A binder for this site must cover exposed nonpolar side chains while accommodating the glutamates and glutamines beside them, on a surface made mostly of helices. The target is a bacterial DUF1858 domain-containing protein, and the binder is a nanobody.

Target sequence: MAKITKDTGIIDAVQEHPEIIEVFQEYGLGCIGCMAANFETIGEGAGAHGLDVDALIEDINKKISE

Starting nanobody: DVQLVESGGGLVQAGGSLRLSCAASGFVDDNQLDYWGRQAPGKGREWVSGIAYKTGRIAYASSVKGRFTISRDNAKNTLYLQMNNLKPEDTALYYCARLILSGPPPEYWGQGTQVTVSS

Structure prediction before any mutation:
């Protein structure tokens, strides 16, 4: 069962899995706090920044499984 | 307002150790996440290690696992990075950051401290 989806809250995800910050930075998100302040879910924040949401979620789940 | 000031960088031979400090001033939030990042000359920023205050979760980049240890001293509002078995590829400007999710500005960064590892 996937642990993180596009509907997962940004704040909850980062608090439970701090390594997600590494993935966000690899995708060019320079201010994760700005994203968390303006959007509730990973899908909303990544989509608003023009990122490939499906690819991002896949990479997040790979990082968490390591 | 939060201010972050890094210290403890320097020149060290490969195999050596350094302990970085990040002195923070200002408020502390249960939703904050503190982390160390680094940036080598001509390269992008690399996340190194972080600690989430609400959950107590700690994580490390795979390149530093087993060599680096993040810790904090809540009484001193200070974040630490103990770096052991340093390698030339660890050479970078090391900075700390504080992610505050409950209010503006949502994230703070220090100016960094230089770590140079000679072979």

Every structure and binding outcome here is a computed prediction, not a measurement. Numbering is sequential along each chain and follows no antibody scheme.

In the starting model, the nanobody's CDR2 loop meets target Gln15, Glu16 and Pro18. CDR1 and framework Trp47 lie around target Ile21, while CDR3 reaches target Ile11 and Ile32 through Cys34. Each variant is made from the running best, initially this design.

The first variant combines Tyr53→Phe, Leu99→Lys and Leu101→Tyr. Tyr53 grazes target Gln15, Leu99 rests on target Ile32 and Gly33, and Leu101 meets target Ile11. The calculation strongly disfavors the combination and yields no reliable pose. Placing a charge against nonpolar surface may be part of the cost.

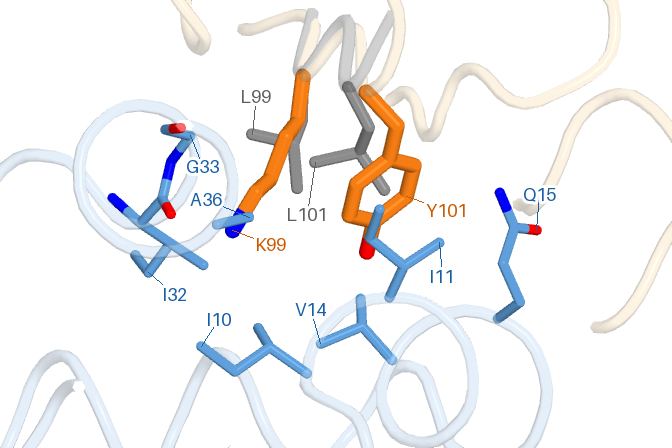
Leu101→Tyr and Leu99→Lys are laid onto the earlier pose near target Ile11, Ile32 and Gly33, with old side chains gray, new ones orange and target residues blue. Each close-up shows one of several predicted models, with close polar atoms joined by dashes; only those that persist from model to model count as bonds in the text.

Thr55→Ser and Glu107→Asp trim residues that hydrogen-bond to the target backbone, at Gln15 and Ile32 respectively. This variant is predicted to bind more weakly. Its placement is uncertain, but the lost methyl group or the shorter acid could loosen the fit.

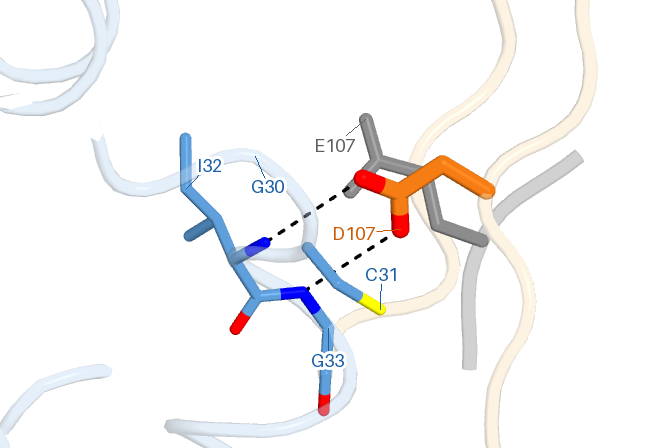
Glu107→Asp is shown beside target Cys31, Ile32 and Gly33.

Leu33→Tyr, Thr55→Asp and Leu99→Tyr come together. Leu33 covers target Val14, Pro18 and Ile21, while Thr55 holds target Gln15 and Leu99 touches target Ile32 and Gly33. The variant comes out far behind in the prediction, without a dependable pose. Aromatic rings may be too bulky where the leucines sit.

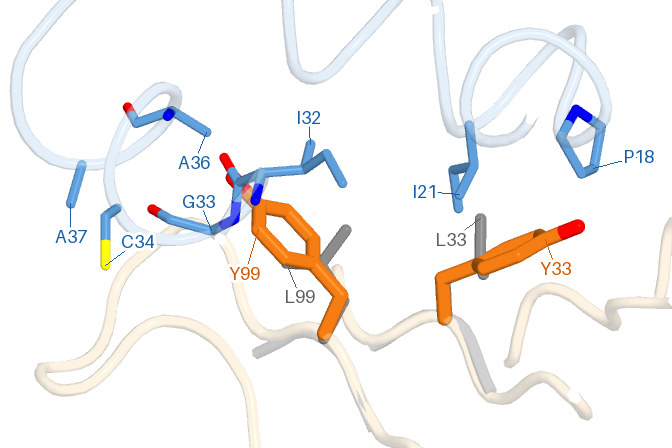
Leu99→Tyr and Leu33→Tyr are overlaid on the earlier pose near target Pro18, Ile21 and Ile32.

Thr55→Ser returns with Glu107→Met, again altering the partners of the target backbone at Gln15 and Ile32. The pair is predicted to destabilize the complex. No contacts can be trusted, though methionine cannot reproduce a carboxylate's hydrogen bonding, and serine may carry a cost in both pairings.

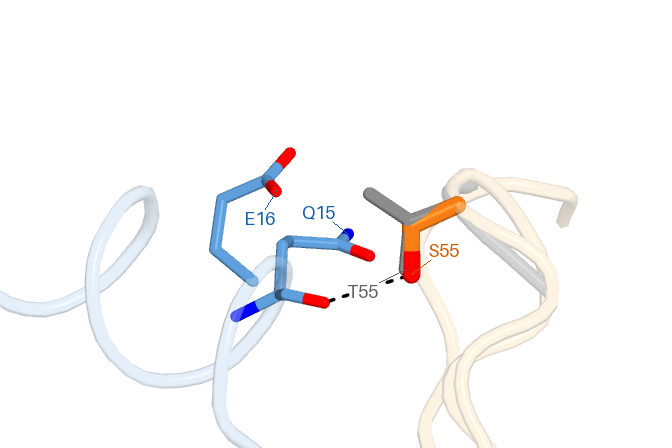
Thr55→Ser appears with target Gln15 and Glu16.

In CDR2, Tyr53→Leu changes a residue at the fringe of target Gln15, and Arg57→Asn replaces one that lies on target Pro18 and forms a salt bridge with Glu16. Predicted binding is about unchanged, so the running best stays. Leu53 makes no lasting contact, while Asn57 keeps target Pro18 and hydrogen-bonds to the Glu16 backbone. That bond may offset the missing salt bridge.

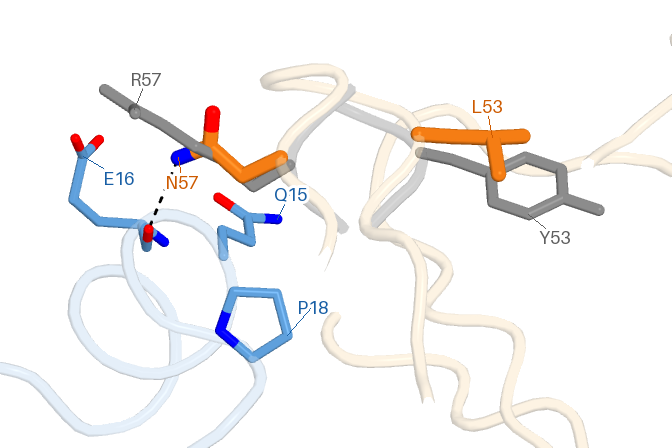
Arg57→Asn and Tyr53→Leu are drawn with target Gln15, Glu16 and Pro18.

Another variant carries Asn31→Asp, Ala52→Asn and Leu101→Phe. Asn31 makes a backbone hydrogen bond to target Gln15, Ala52 sits against that same glutamine, and Leu101 touches target Ile11. The set is disfavored by the calculation. With no settled pose, the loss cannot be assigned to any one substitution.

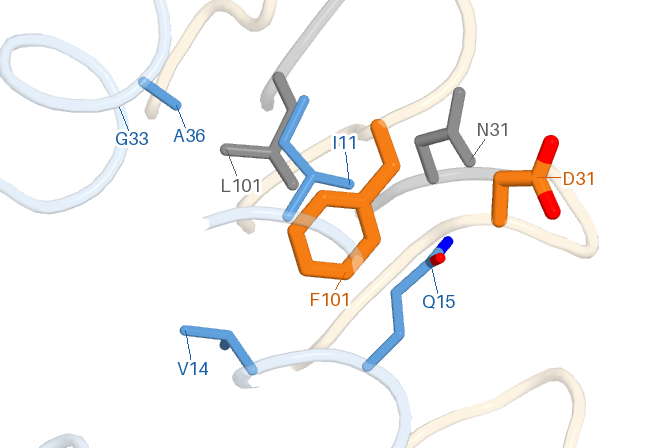
Leu101→Phe and Asn31→Asp appear near target Ile11, Val14 and Gln15.

Leu33→Trp, Ala52→Asn and Pro106→Ser involve all three loops. The old residues touch, in turn, the target's Val14, Pro18 and Ile21 patch, its Gln15, and its Gly33 and Cys34. Much weaker binding is predicted. The pose is unresolved, but crowding at binder positions 33 and 52 is plausible.

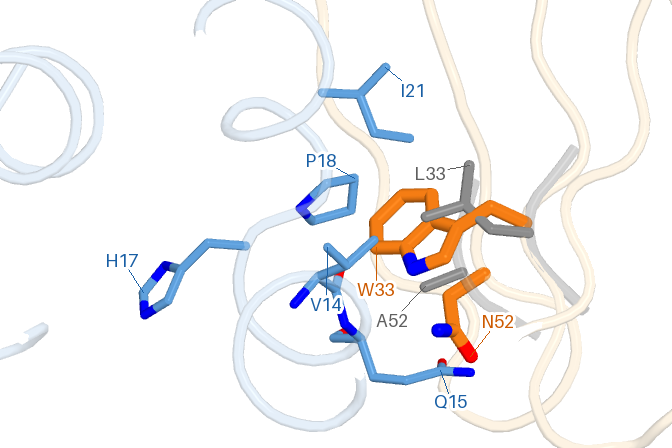
Leu33→Trp and Ala52→Asn are laid onto the earlier pose beside target Val14, Gln15 and Pro18.

Leu33→Pro and Pro106→Asp alter the same contacts around target Val14 and Gly33. This pair comes out behind in the prediction, with no clear docking arrangement. Proline may distort CDR1, and aspartate may be costly to shield from water.

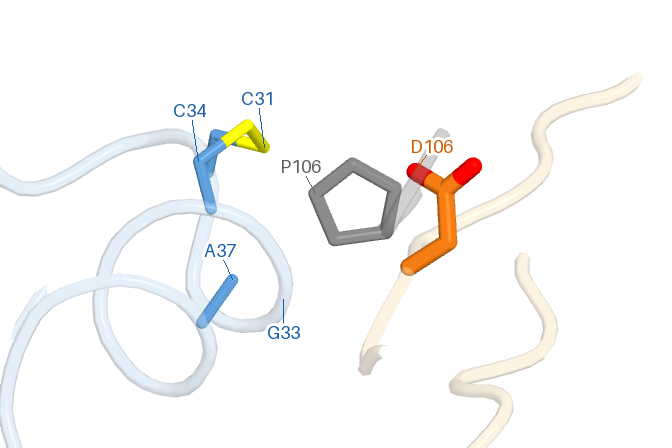
Pro106→Asp is shown with target Gly33, Cys34 and Ala37.

Asn31→Ser and Tyr53→Phe change neighbors of target Gln15, while Ala59→Val enlarges a residue lying against target Pro18 and Glu19. Together they are predicted to destabilize the complex greatly. Valine may lack room, although no reliable pose supports that inference.

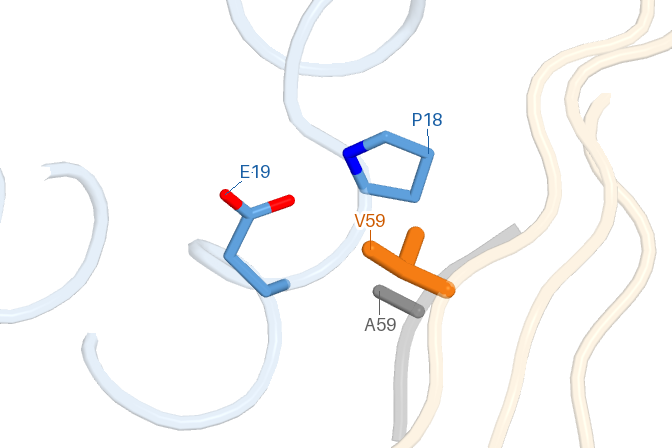
Ala59→Val appears beside target Pro18 and Glu19.

Ala52→Ile and Lys54→Arg both border target Gln15, which the alanine touches and the lysine binds through a backbone hydrogen bond. The calculation disfavors this variant and leaves its position uncertain. Arginine could keep a backbone bond, so isoleucine's bulk is the likelier cause.

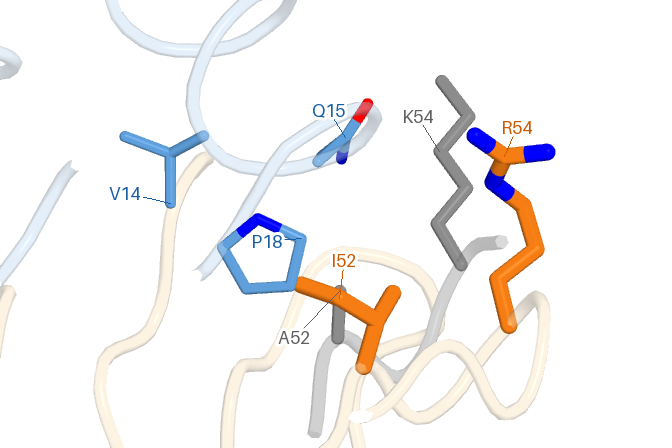
Ala52→Ile and Lys54→Arg are drawn near target Val14, Gln15 and Pro18.

Next come Tyr35→Ile, Ala52→Val and Arg57→Tyr. Tyr35 leans on target Ile21 and hydrogen-bonds to Gln25, Ala52 meets target Gln15, and Arg57 pairs with target Glu16. The variant falls far behind in the prediction. Its contacts are unknown, but it may suffer from both lost polar bonds and crowding.

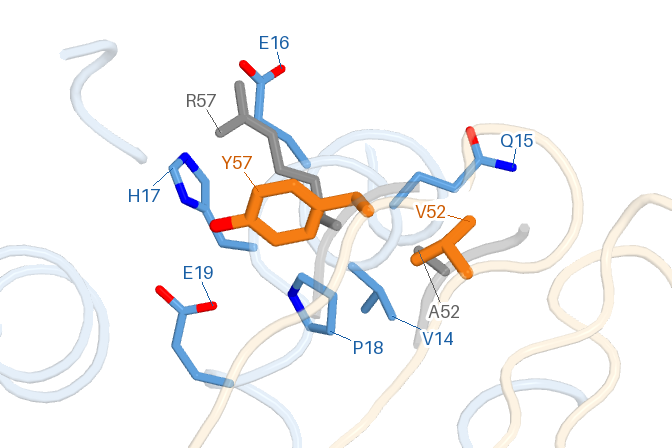
Arg57→Tyr and Ala52→Val appear with target Gln15, Glu16 and Pro18.

Tyr35→Lys alone replaces the ring that touches target Ile21 and Gln25. Binding is predicted to weaken, and no trustworthy pose emerges. A charged amine may be a poor neighbor for the isoleucine, so this need not mean that the ring is essential.

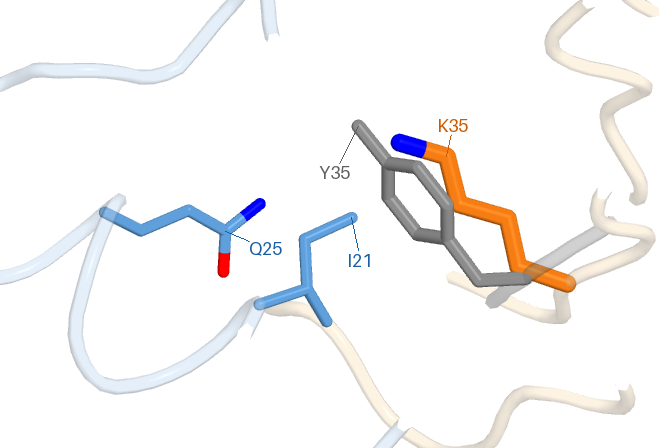
Tyr35→Lys is shown near target Ile21 and Gln25.

Leu101→Phe alone changes the CDR3 contact with target Ile11. It is predicted to stabilize the complex and becomes the running best. Phe101 keeps target Ile11 and also reaches Val14 and Ala36. The broader nonpolar coverage probably outweighs the loss of binder Lys54's backbone bond and of Leu99's contact with target Gly33. This same substitution was part of a disfavored trio, which shows how companions can mask a useful change.

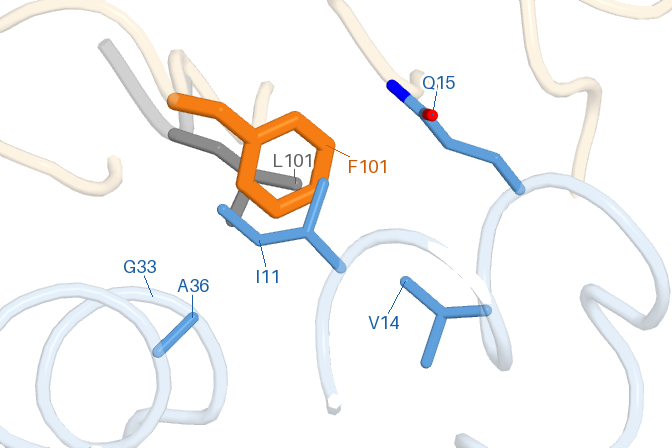
Leu101→Phe is drawn with target Ile11, Val14 and Ala36.

With Phe101 retained, Ala52→Asp and Arg57→Ile alter the contact with target Gln15 and the salt bridge to Glu16. The pair is predicted to bind more weakly. Asp52 still touches target Gln15, and Ile57 rests on target Glu16 and Pro18, but the salt bridge and binder Asn31's backbone bond are gone. Making CDR2 more negative probably suits this acidic surface poorly.

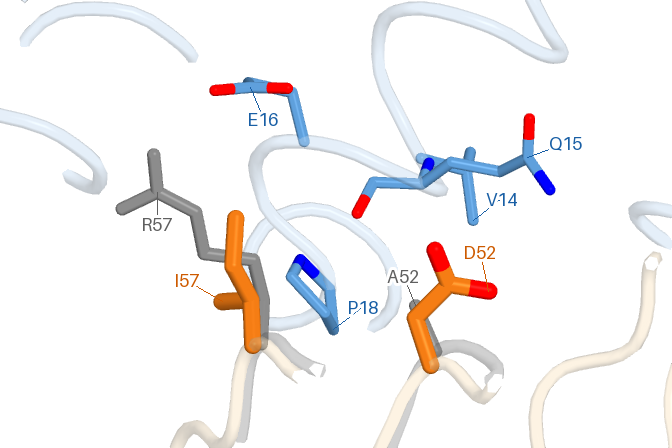
Arg57→Ile and Ala52→Asp appear beside target Gln15, Glu16 and Pro18.

Leu33→Trp and Tyr35→Gly replace the CDR1 residues that together cover target Val14, Pro18 and Ile21. The variant is strongly disfavored by the calculation and cannot be placed reliably. Tryptophan may crowd the patch, while glycine may loosen the nanobody's own structure.

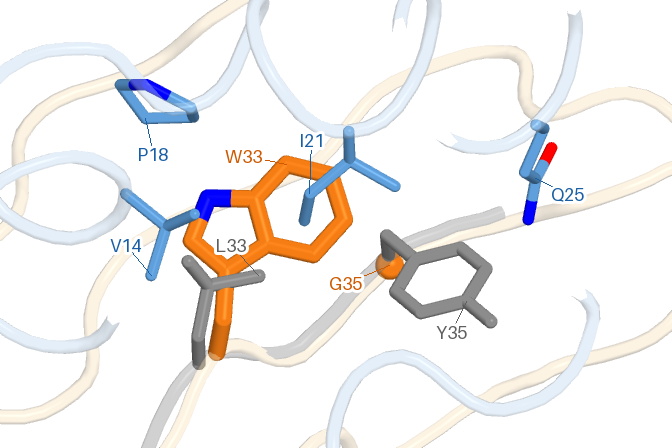
Leu33→Trp and Tyr35→Gly are overlaid on the earlier pose near target Val14, Pro18 and Ile21.

Asn31→Asp, Arg57→Lys and Pro106→Leu are tried together. In the running best, Asn31 makes its backbone bond to target Gln15, Arg57 pairs with target Glu16, and Pro106 touches target Gly33, Cys34 and Ala37. The variant comes out ahead in the prediction, and all three substitutions carry forward. Lys57 preserves the salt bridge, Asp31 only brushes target Gln15, and Leu106 has no persistent contact. Binder Pro105 now meets target Ala36 and Ala37, as Phe101 gives up Ala36. A shift in CDR3 may help, but the contacts do not clearly explain the gain.

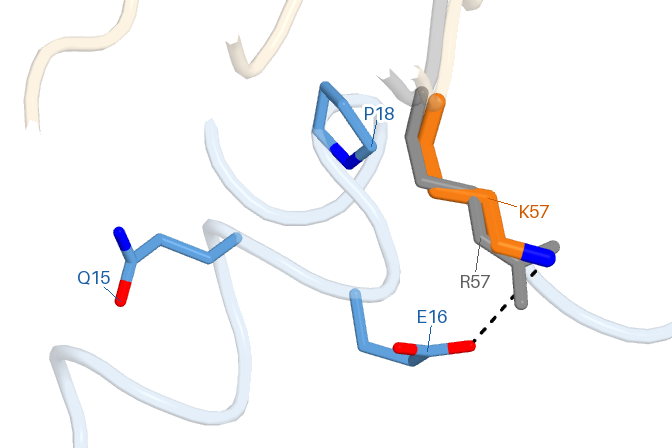
Arg57→Lys is shown with target Gln15, Glu16 and Pro18.

Tyr35→Asn and Pro105→Val change residues that touch target Ile21 and the Ala36 and Ala37 pair, respectively. This variant is predicted to bind more tightly and becomes the running best. Val105 keeps both alanines and adds target Gly33, while Asn35 scarcely reaches target Ile21. Framework Ser62 gains hydrogen bonds to target Glu22 and Lys63, although binder Glu107 loses its bonds to the target backbone and Leu33 leaves target Ile21. The nanobody may settle at a different angle, and neither substitution can take sole credit.

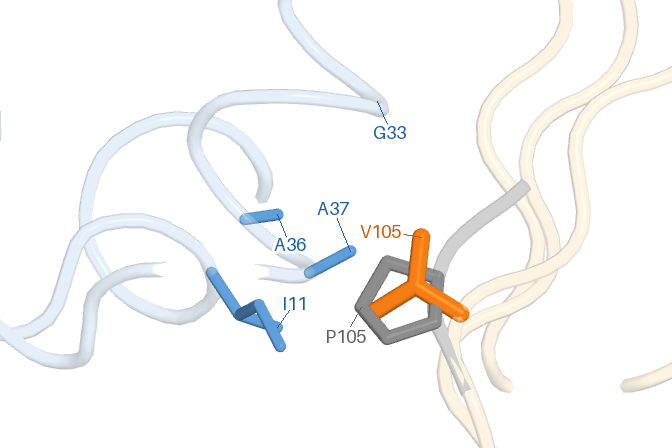
Pro105→Val appears near target Gly33, Ala36 and Ala37.

The overall best design carries Asn31→Asp, Tyr35→Asn, Arg57→Lys, Leu101→Phe, Pro105→Val and Pro106→Leu. It has a confidently modeled interface and comes out far ahead of the start in the prediction.

Final nanobody: DVQLVESGGGLVQAGGSLRLSCAASGFVDDDQLDNWGRQAPGKGREWVSGIAYKTGKIAYASSVKGRFTISRDNAKNTLYLQMNNLKPEDTALYYCARLIFSGPVLEYWGQGTQVTVSS

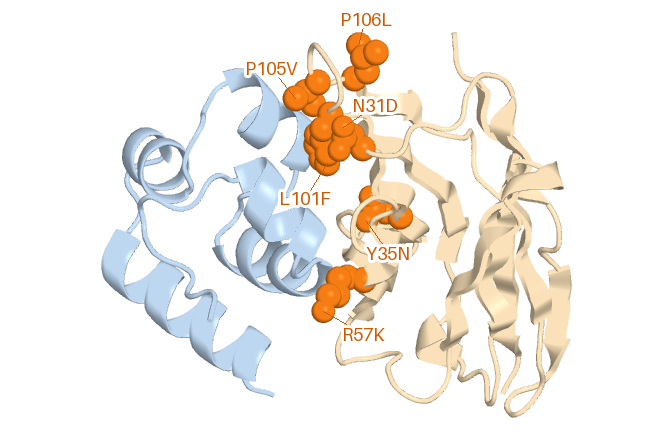
The whole final complex shows the target in pale blue and the binder in pale orange, with side chains that differ from the start as orange spheres.

The predictions favor a binder with nonpolar CDR3 side chains. Phenylalanine at position 101, over target Ile11 and Val14, has the clearest support because it was tested alone. Beside it, binder Leu99 covers target Ile32, and Val105 lies on target Gly33, Ala36 and Ala37. Binder Leu33 and Trp47 extend the coverage across target Val14, Pro18 and Ile21.

On the polar side, the favored designs keep small alanines at binder positions 52 and 59, Thr55 bonded to the backbone of target Gln15, and a partner for target Glu16 at position 57. A positive side chain serves there, though asparagine appears tolerated. In the best design, binder Ser62 adds hydrogen bonds to target Glu22 and Lys63.

The predictions disfavor lysine at binder position 35, although tyrosine there is dispensable. They also disfavor variants that enlarge Ala52 or Ala59, replace Leu33, Thr55, Leu99 or Glu107, or add acid to CDR2, but those cautions rest on combined substitutions and are less certain.